The target is a bacterial HicB family antitoxin from a type II toxin-antitoxin system, or possibly one domain of it: MRYAYPCELTPEEDGGFSASFPDVPEALTCGDDRAEALAMAEDALAVALGAYVRGREDVPRPGPLQPGQVMVAVPSAVAVELAL

The starting design is a 93-residue minibinder: NLLSAKNRRKLVNQYKEVLERIDQYSEQSVRRRLIVIAEVIIKYGFTKEESQEVLRSMKDNGISVDEIREVIESLYDRLPGEEVDRLLEILEQ

Predicted starting complex, target first:
């Protein structure tokens, strides 16, 4: 089973981006451009979802993709943990 | 993955804002947020001063040293022990 979550990229005044996940509020990060912000978002998502799994809590389900958002897939190692 | 000093400063400020509102979250949600913050501090190359700012904000917003220690110690399973030790040393200063 594969998980992906909508990610909101917000332009910053300095030209960078912040990245947040409506369904996983603990996953906050940023980057100097879209590519870096998305790479950091993938890692932040993995860290946050791992906290749910290790705490034996229900993992948030992905909501619908909204205009302007980008789907971010969970890294394979975390996806295996989620399937167990 | 290391963040630039500019981006680390942005995250420190974002974390302080989250911590200022910590009383609005359940105990489990608080714990999850603390775990993510601590792991990010270690993985993204935060300086001692940046780490102190974040840990101080946790204490200032009513999170006990014992709870912060337990959160950081939970990271031994996933992160290099010397990096976890470093953050624990900063906490205890």
């Amino acid at each position: 089973m594969r998980y992906a979550y909508p990610c909101e990229l917000t332009p910053e005044e300095d030209g960078g981006f912040s990245a947040s996940f409506p369904d996983v509020p603990e996953a906050l990060t940023c980057g100097d451009d879209r590519a870096e912000a998305l790479a950091m978002a993938e890692d932040a998502l993995a860290v946050a979802l791992g906290a749910y799994v290790r705490g034996r809590e229900d993992v948030p389900r992905p909501g619908p993709l909204q205009p302007g958002q980008v789907m971010v897939a969970v890294p394979s190692a975390v996806a295996v943990e989620l399937a167990l | 993955n290391l963040l630039s000093a500019k981006n680390r400063r942005k995250l420190v400020n974002q974390y302080k804002e989250v911590l200022e509102r910590i009383d609005q979250y359940s105990e489990q949600s608080v714990r999850r947020r603390l775990i993510v913050i601590a792991e990010v501090i270690i993985k993204y190359g935060f300086t001692k001063e940046e780490s102190q700012e974040v840990l101080r904000s946790m204490k200032d917003n009513g999170i006990s040293v014992d709870e912060i220690r337990e959160v950081i110690e939970s990271l031994y399973d996933r992160l290099p022990g010397e990096e976890v030790d470093r953050l624990l040393e900063i906490l205890e200063q």

The site on the target combines a strand surface around Thr29 and Cys30, a helix running through Met40, Asp43, Val47 and Tyr52, and loops bearing the acidic Asp14, Glu26, Asp32 and Glu57. The binder meets it mainly with its N-terminal loop and first two helices. All structures here are computed, so every effect on binding is a prediction rather than a measurement.

What happens when L3W and R32Y bring aromatic rings into the binder? Leu3 rests on the target's Met40, while Arg32 forms salt bridges with target Glu26 and Glu57, hydrogen-bonds to Tyr52 and touches Ala51. The design is predicted to bind worse. Trp3 still meets Met40, but Tyr32 offers only packing. The lost polar bonds may be responsible, though the two edits cannot be separated.

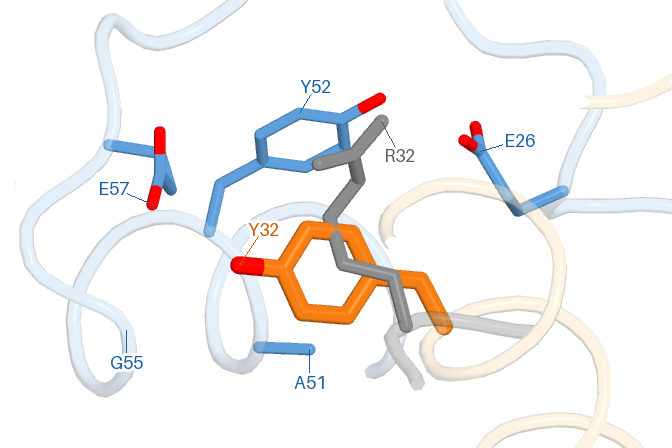
R32Y is shown near target Glu26, Ala51, Tyr52 and Glu57, with the old side chain gray, the new one orange and the target's residues blue. Throughout, dashed lines are the polar contacts of just the one model drawn; the text counts only contacts that most of the models share.

How does N7G fare, removing a helix 1 side chain that lies against target Cys30 and Gly31 and hydrogen-bonds to Asp32? It is predicted to bind more tightly and becomes the working design. Gly7 only grazes the target, and the binder's Ser4 now bonds to Asp32. Less bulk may let this end of the binder settle against the strand.

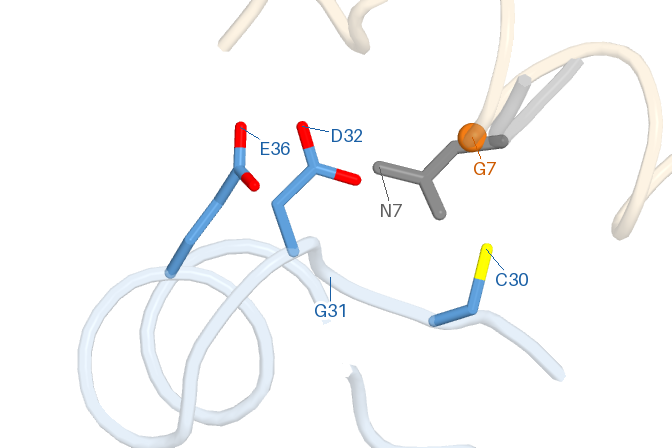
N7G is shown beside target Cys30, Gly31 and Asp32.

What about S29V with Y44E? The binder's Ser29 brushes target Glu26, and its Tyr44 packs against Met40 and Asp43, hydrogen-bonding to the latter. This pair is expected to be a much weaker binder, with no reliable bound arrangement emerging. Trading a ring for a negative charge beside Asp43 is a plausible cause, but S29V may contribute.

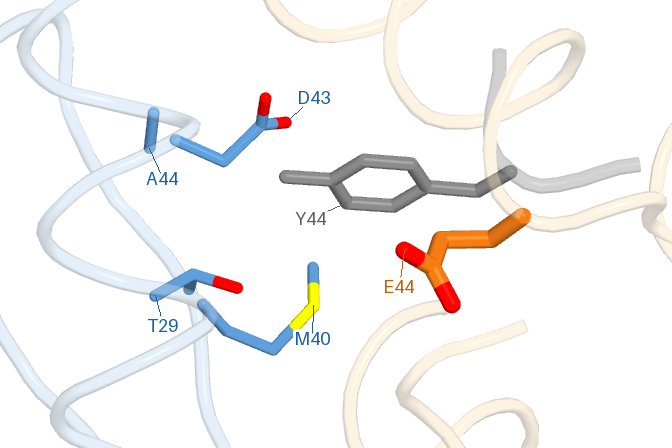
Y44E is shown with target Met40 and Asp43.

Suppose R32K and R78Q are made together: what follows? The binder's Arg32 bridges target Glu26 and Glu57, while its Arg78 lies against the like-charged target Arg54. The design is predicted to bind far worse, and its placement is too uncertain to read contacts from. Lysine keeps the charge but may lack arginine's reach and broad bonding group; neither edit is tested alone here.

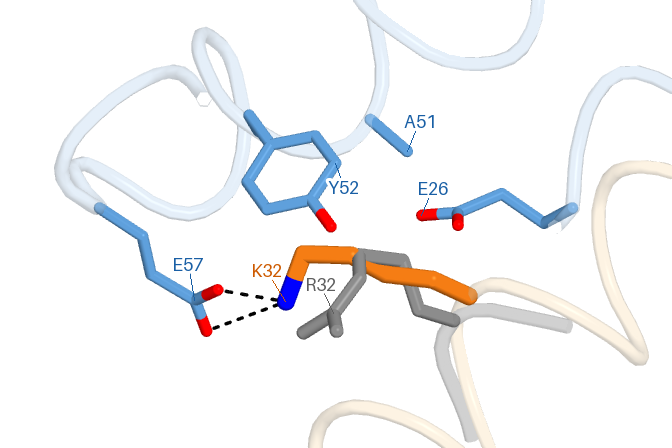
R32K is shown with target Glu26, Tyr52 and Glu57.

Does K43R matter, given the salt bridge from the binder's Lys43 to target Asp43? It is predicted to bind about as well and is not kept. Arg43 preserves the bridge and also touches target Val47, suggesting that either positive side chain serves.

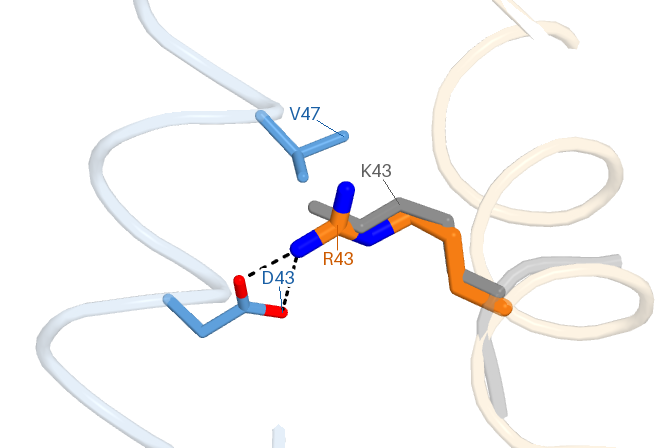
K43R is shown beside target Asp43 and Val47.

What does Y44W do where the binder's tyrosine contacts target Met40 and hydrogen-bonds to Asp43? The design is predicted to bind more weakly. Trp44 retains those interactions and also reaches target Thr29 and Ala44, so the contacts do not explain the loss. The larger ring may fit awkwardly.

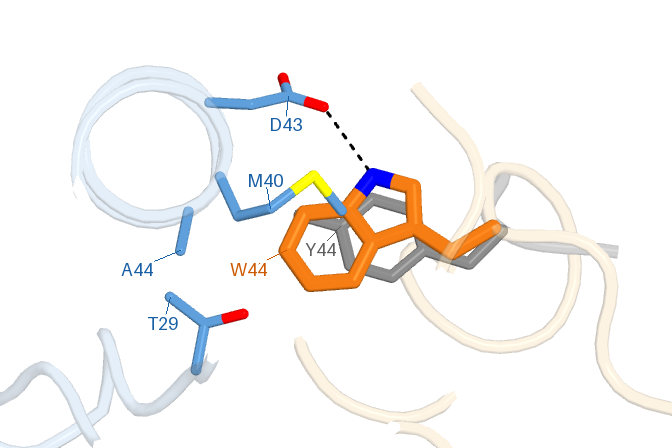
Y44W is shown among target Thr29, Met40, Asp43 and Ala44.

And R33W, at a helix 2 arginine that only skims target Pro25 and Glu26? This is expected to be a stronger binder and becomes the working design. Trp33 packs against Pro25, Glu26 and Leu28. Its broad ring probably covers nonpolar surface that arginine left unused.

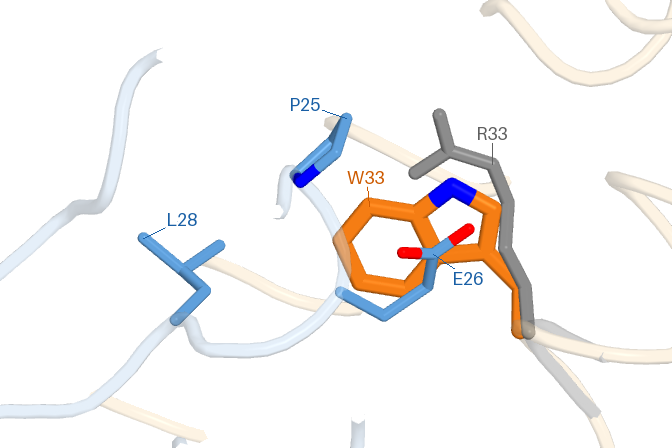
R33W is shown with target Pro25, Glu26 and Leu28.

How does L11F turn out, enlarging a helix 1 leucine in light contact with target Leu28, Thr29 and Cys30? It is predicted to bind much more weakly. Phe11 presses on Thr29, Cys30 and Met40, while the binder's Leu3 loses Cys30. The ring may crowd a space better suited to leucine.

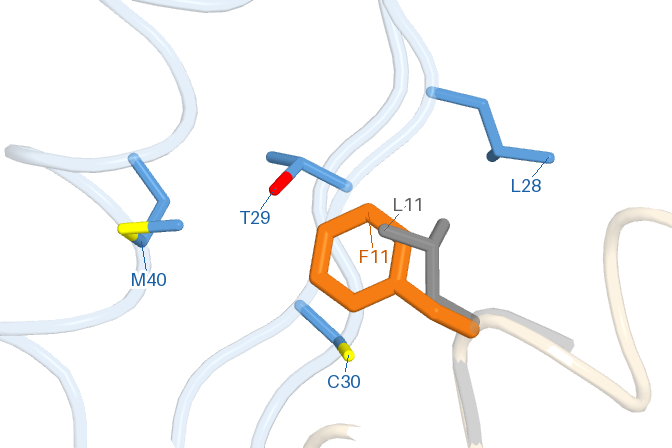
L11F is shown near target Thr29, Cys30 and Met40.

What comes of L2Y with Q14M? The binder's Leu2 hardly reaches target Glu36, and its Gln14 rests on Leu28. The pair is predicted to bind better, and both edits enter the working design. Tyr2 remains peripheral, whereas Met14 lies across target Ser18, Leu28 and Cys30. Flexible, nonpolar methionine seems to suit that patch, although this step cannot assign the credit.

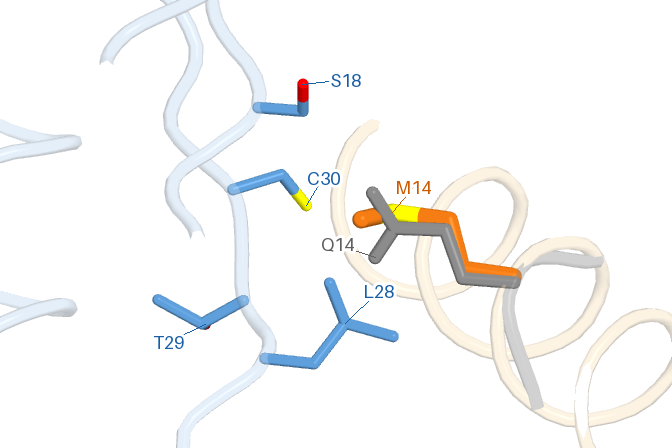
Q14M is shown with target Ser18, Leu28 and Cys30.

Where do S4P and R32M lead? The binder's Ser4 hydrogen-bonds to target Asp32, and its Arg32 bonds to Glu26, Glu57 and Tyr52. The result is expected to be a weaker binder. Pro4 has no hydroxyl to offer Asp32, and Met32 packs without forming polar bonds, so either loss could matter.

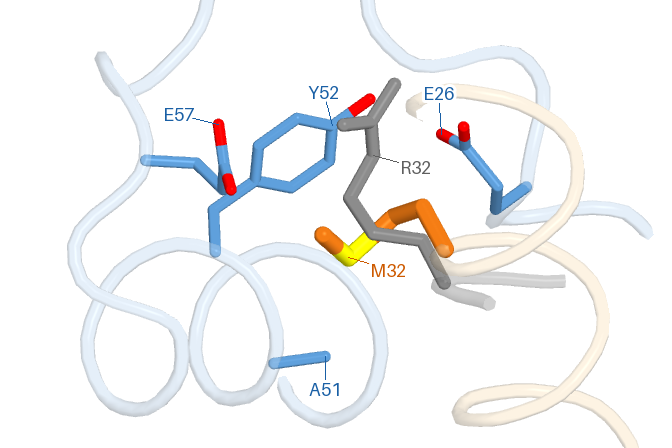
R32M is shown with target Glu26, Ala51, Tyr52 and Glu57.

What does R32H do alone, replacing the binder arginine that links those same glutamates and tyrosine? It is predicted to bind worse. His32 packs in the same place and hydrogen-bonds to target Glu57, but the salt bridges and the bond to Tyr52 disappear. Shorter and usually neutral, histidine seems a poor substitute between acidic groups.

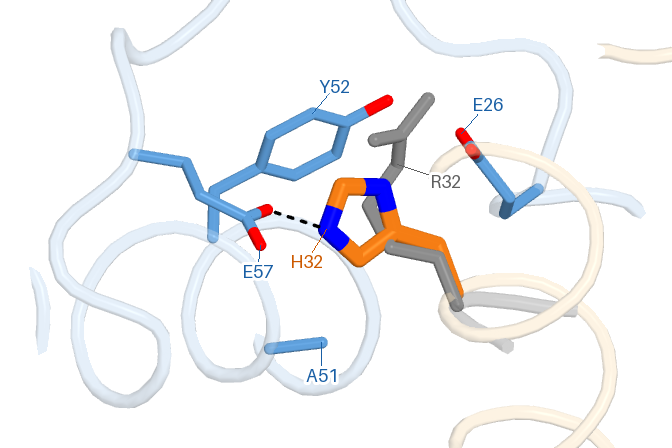
R32H is shown with target Glu26, Tyr52 and Glu57.

How about L3S with Q28E, where the binder's Leu3 covers target Cys30 and Met40 and its Gln28 leans on Glu57? The design is predicted to bind more weakly. Ser3 makes no lasting contact, and Glu28 puts a negative charge near Glu57. Lost packing and repulsion are both plausible costs.

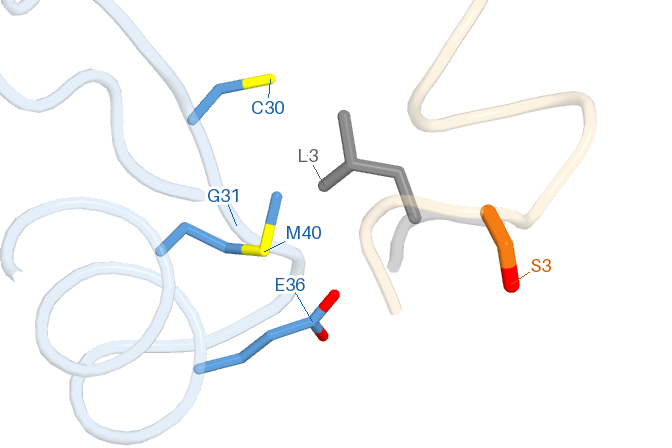
L3S is shown near target Cys30 and Met40.

What is the effect of R78D, reversing the charge of a binder arginine that sits against target Arg54? Predicted binding is essentially unchanged, and the edit is not adopted. Asp78 does form a salt bridge with Arg54, but an exposed pair may gain little over contact with water.

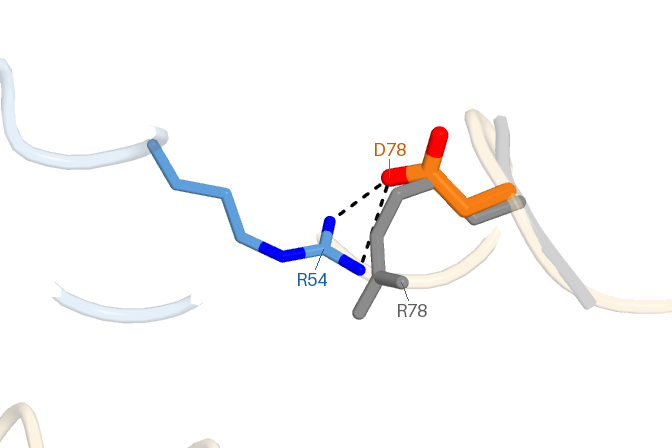
R78D is shown beside target Arg54.

What if Q28Y accompanies W33I? The binder's Gln28 touches target Glu57, and its Trp33 spans Pro25, Glu26 and Leu28. This is expected to be a far weaker binder. Tyr28 still meets Glu57, but Ile33 reaches only Glu26, and the binder's Arg32 stops packing against Glu57. Losing the broad ring probably hurts, with Q28Y's share unknown.

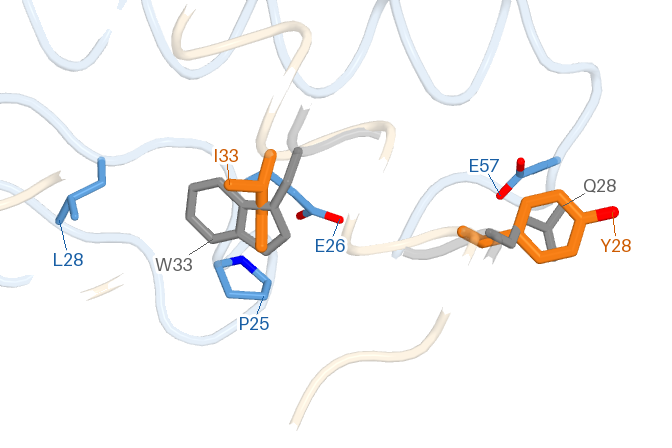
W33I and Q28Y are shown with target Pro25, Glu26, Leu28 and Glu57.

How do K10H and L11E play out? The binder's Lys10 forms a salt bridge with target Asp14 and touches Glu12 and Cys30, while its Leu11 skims Leu28, Thr29 and Cys30. The pair is predicted to bind much worse. His10 hydrogen-bonds to Asp14 and Glu11 to Thr29, but the binder's Leu3, Ser4 and Lys6 each lose an interaction. A partly buried charge at position 11 could be unsettling this region.

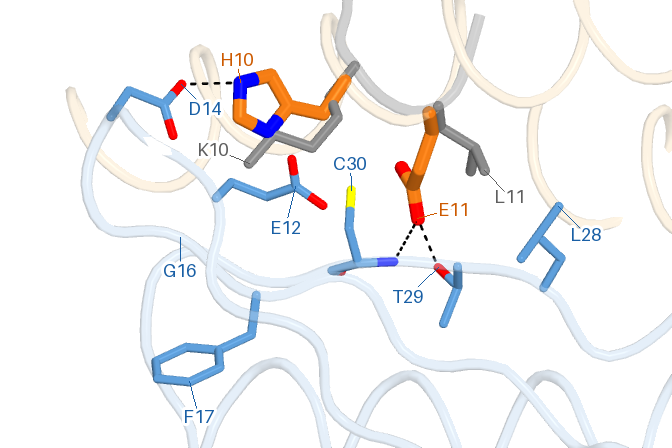
K10H and L11E are shown with target Glu12, Asp14, Thr29 and Cys30.

What about K10V alone, at that same binder lysine paired with target Asp14? It is predicted to bind about equally well, and the working design stays as it is. Val10 touches only Cys30, so the salt bridge appears dispensable. That casts more suspicion on L11E in the previous step, without settling the matter.

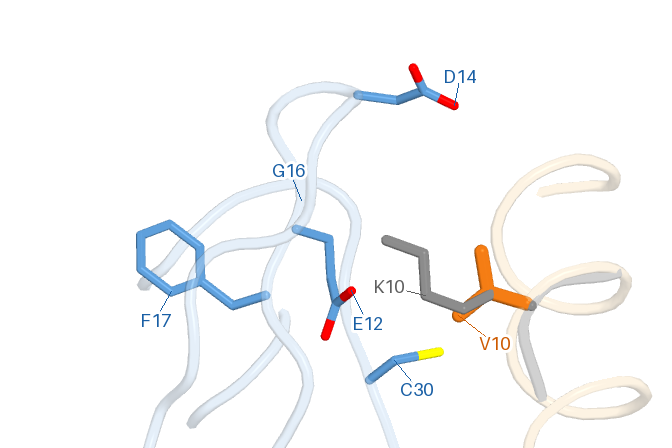
K10V is shown near target Glu12, Asp14 and Cys30.

What follows from pairing R32Y with K43H, when the binder's Arg32 bridges target Glu26 and Glu57 and its Lys43 bridges Asp43? The design is predicted to bind far more weakly. Tyr32 merely packs, His43 has no stable contact, and the binder's Tyr44 loses its hydrogen bond to Asp43. Helix 2 probably suffers from losing charge pairing at both ends of its binding face.

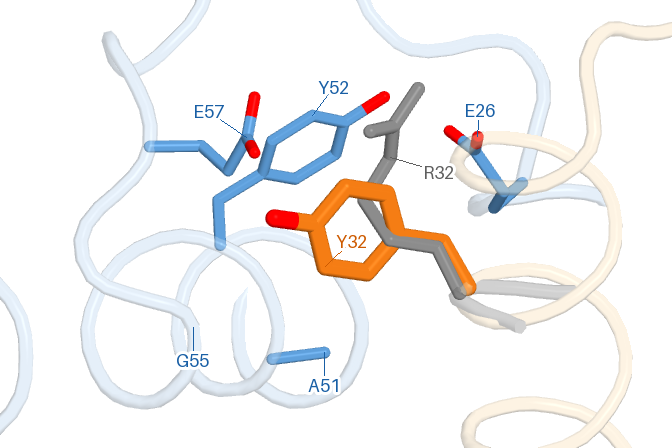
R32Y is shown with target Glu26, Ala51, Tyr52 and Glu57.

How do S4T and R32F compare with the binder's serine bonded to target Asp32 and its arginine bonded to Glu26, Glu57 and Tyr52? They are predicted to bind worse. Thr4 keeps its hydrogen bond, while Phe32 packs without polar bonds and the binder's Lys6 loses its bridge to target Asp14. R32F is the likelier cause, given the other results at that position.

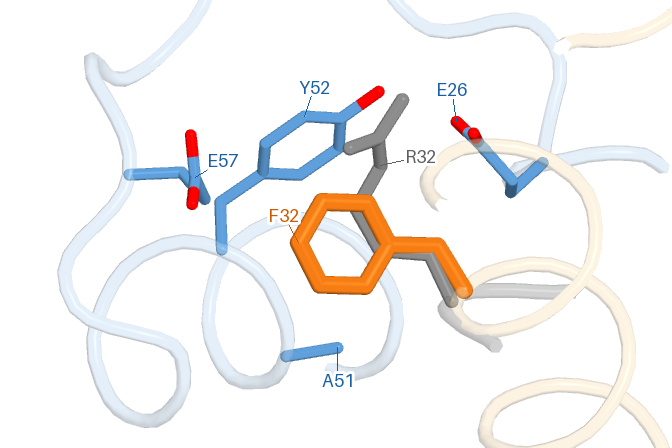
R32F is shown with target Glu26, Ala51, Tyr52 and Glu57.

The best design overall carries L2Y, N7G, Q14M and R33W. It is predicted to bind far better than the start, with a confidently modelled interface: NYLSAKGRRKLVNMYKEVLERIDQYSEQSVRRWLIVIAEVIIKYGFTKEESQEVLRSMKDNGISVDEIREVIESLYDRLPGEEVDRLLEILEQ

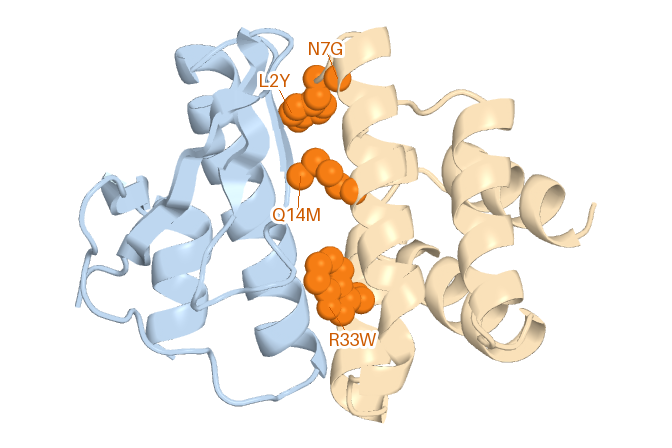
The whole final complex is shown with the target pale blue, the binder pale orange and the side chains that differ from the start as orange spheres.

Against this target, the predictions favor arginine at binder position 32, bonded to target Glu26, Glu57 and Tyr52; every design replacing it fared worse, though only histidine was tried alone. They favor tryptophan beside it at 33, over target Pro25 and Leu28, and lysine or arginine at 43 with tyrosine at 44, facing target Asp43 and Met40. Binder Val36 and Glu39 pack against the target helix but were never varied.

Along the target's strand surface, the predictions favor glycine at binder position 7 and leucine at 11. Paired edits give more tentative support to leucine at 3, a hydroxyl at 4 and methionine at 14. Salt bridges from positions 10 and 78 appear optional. The changes to avoid are larger rings at 11 and 44 and, probably, negative charges at 11, 28 and 44.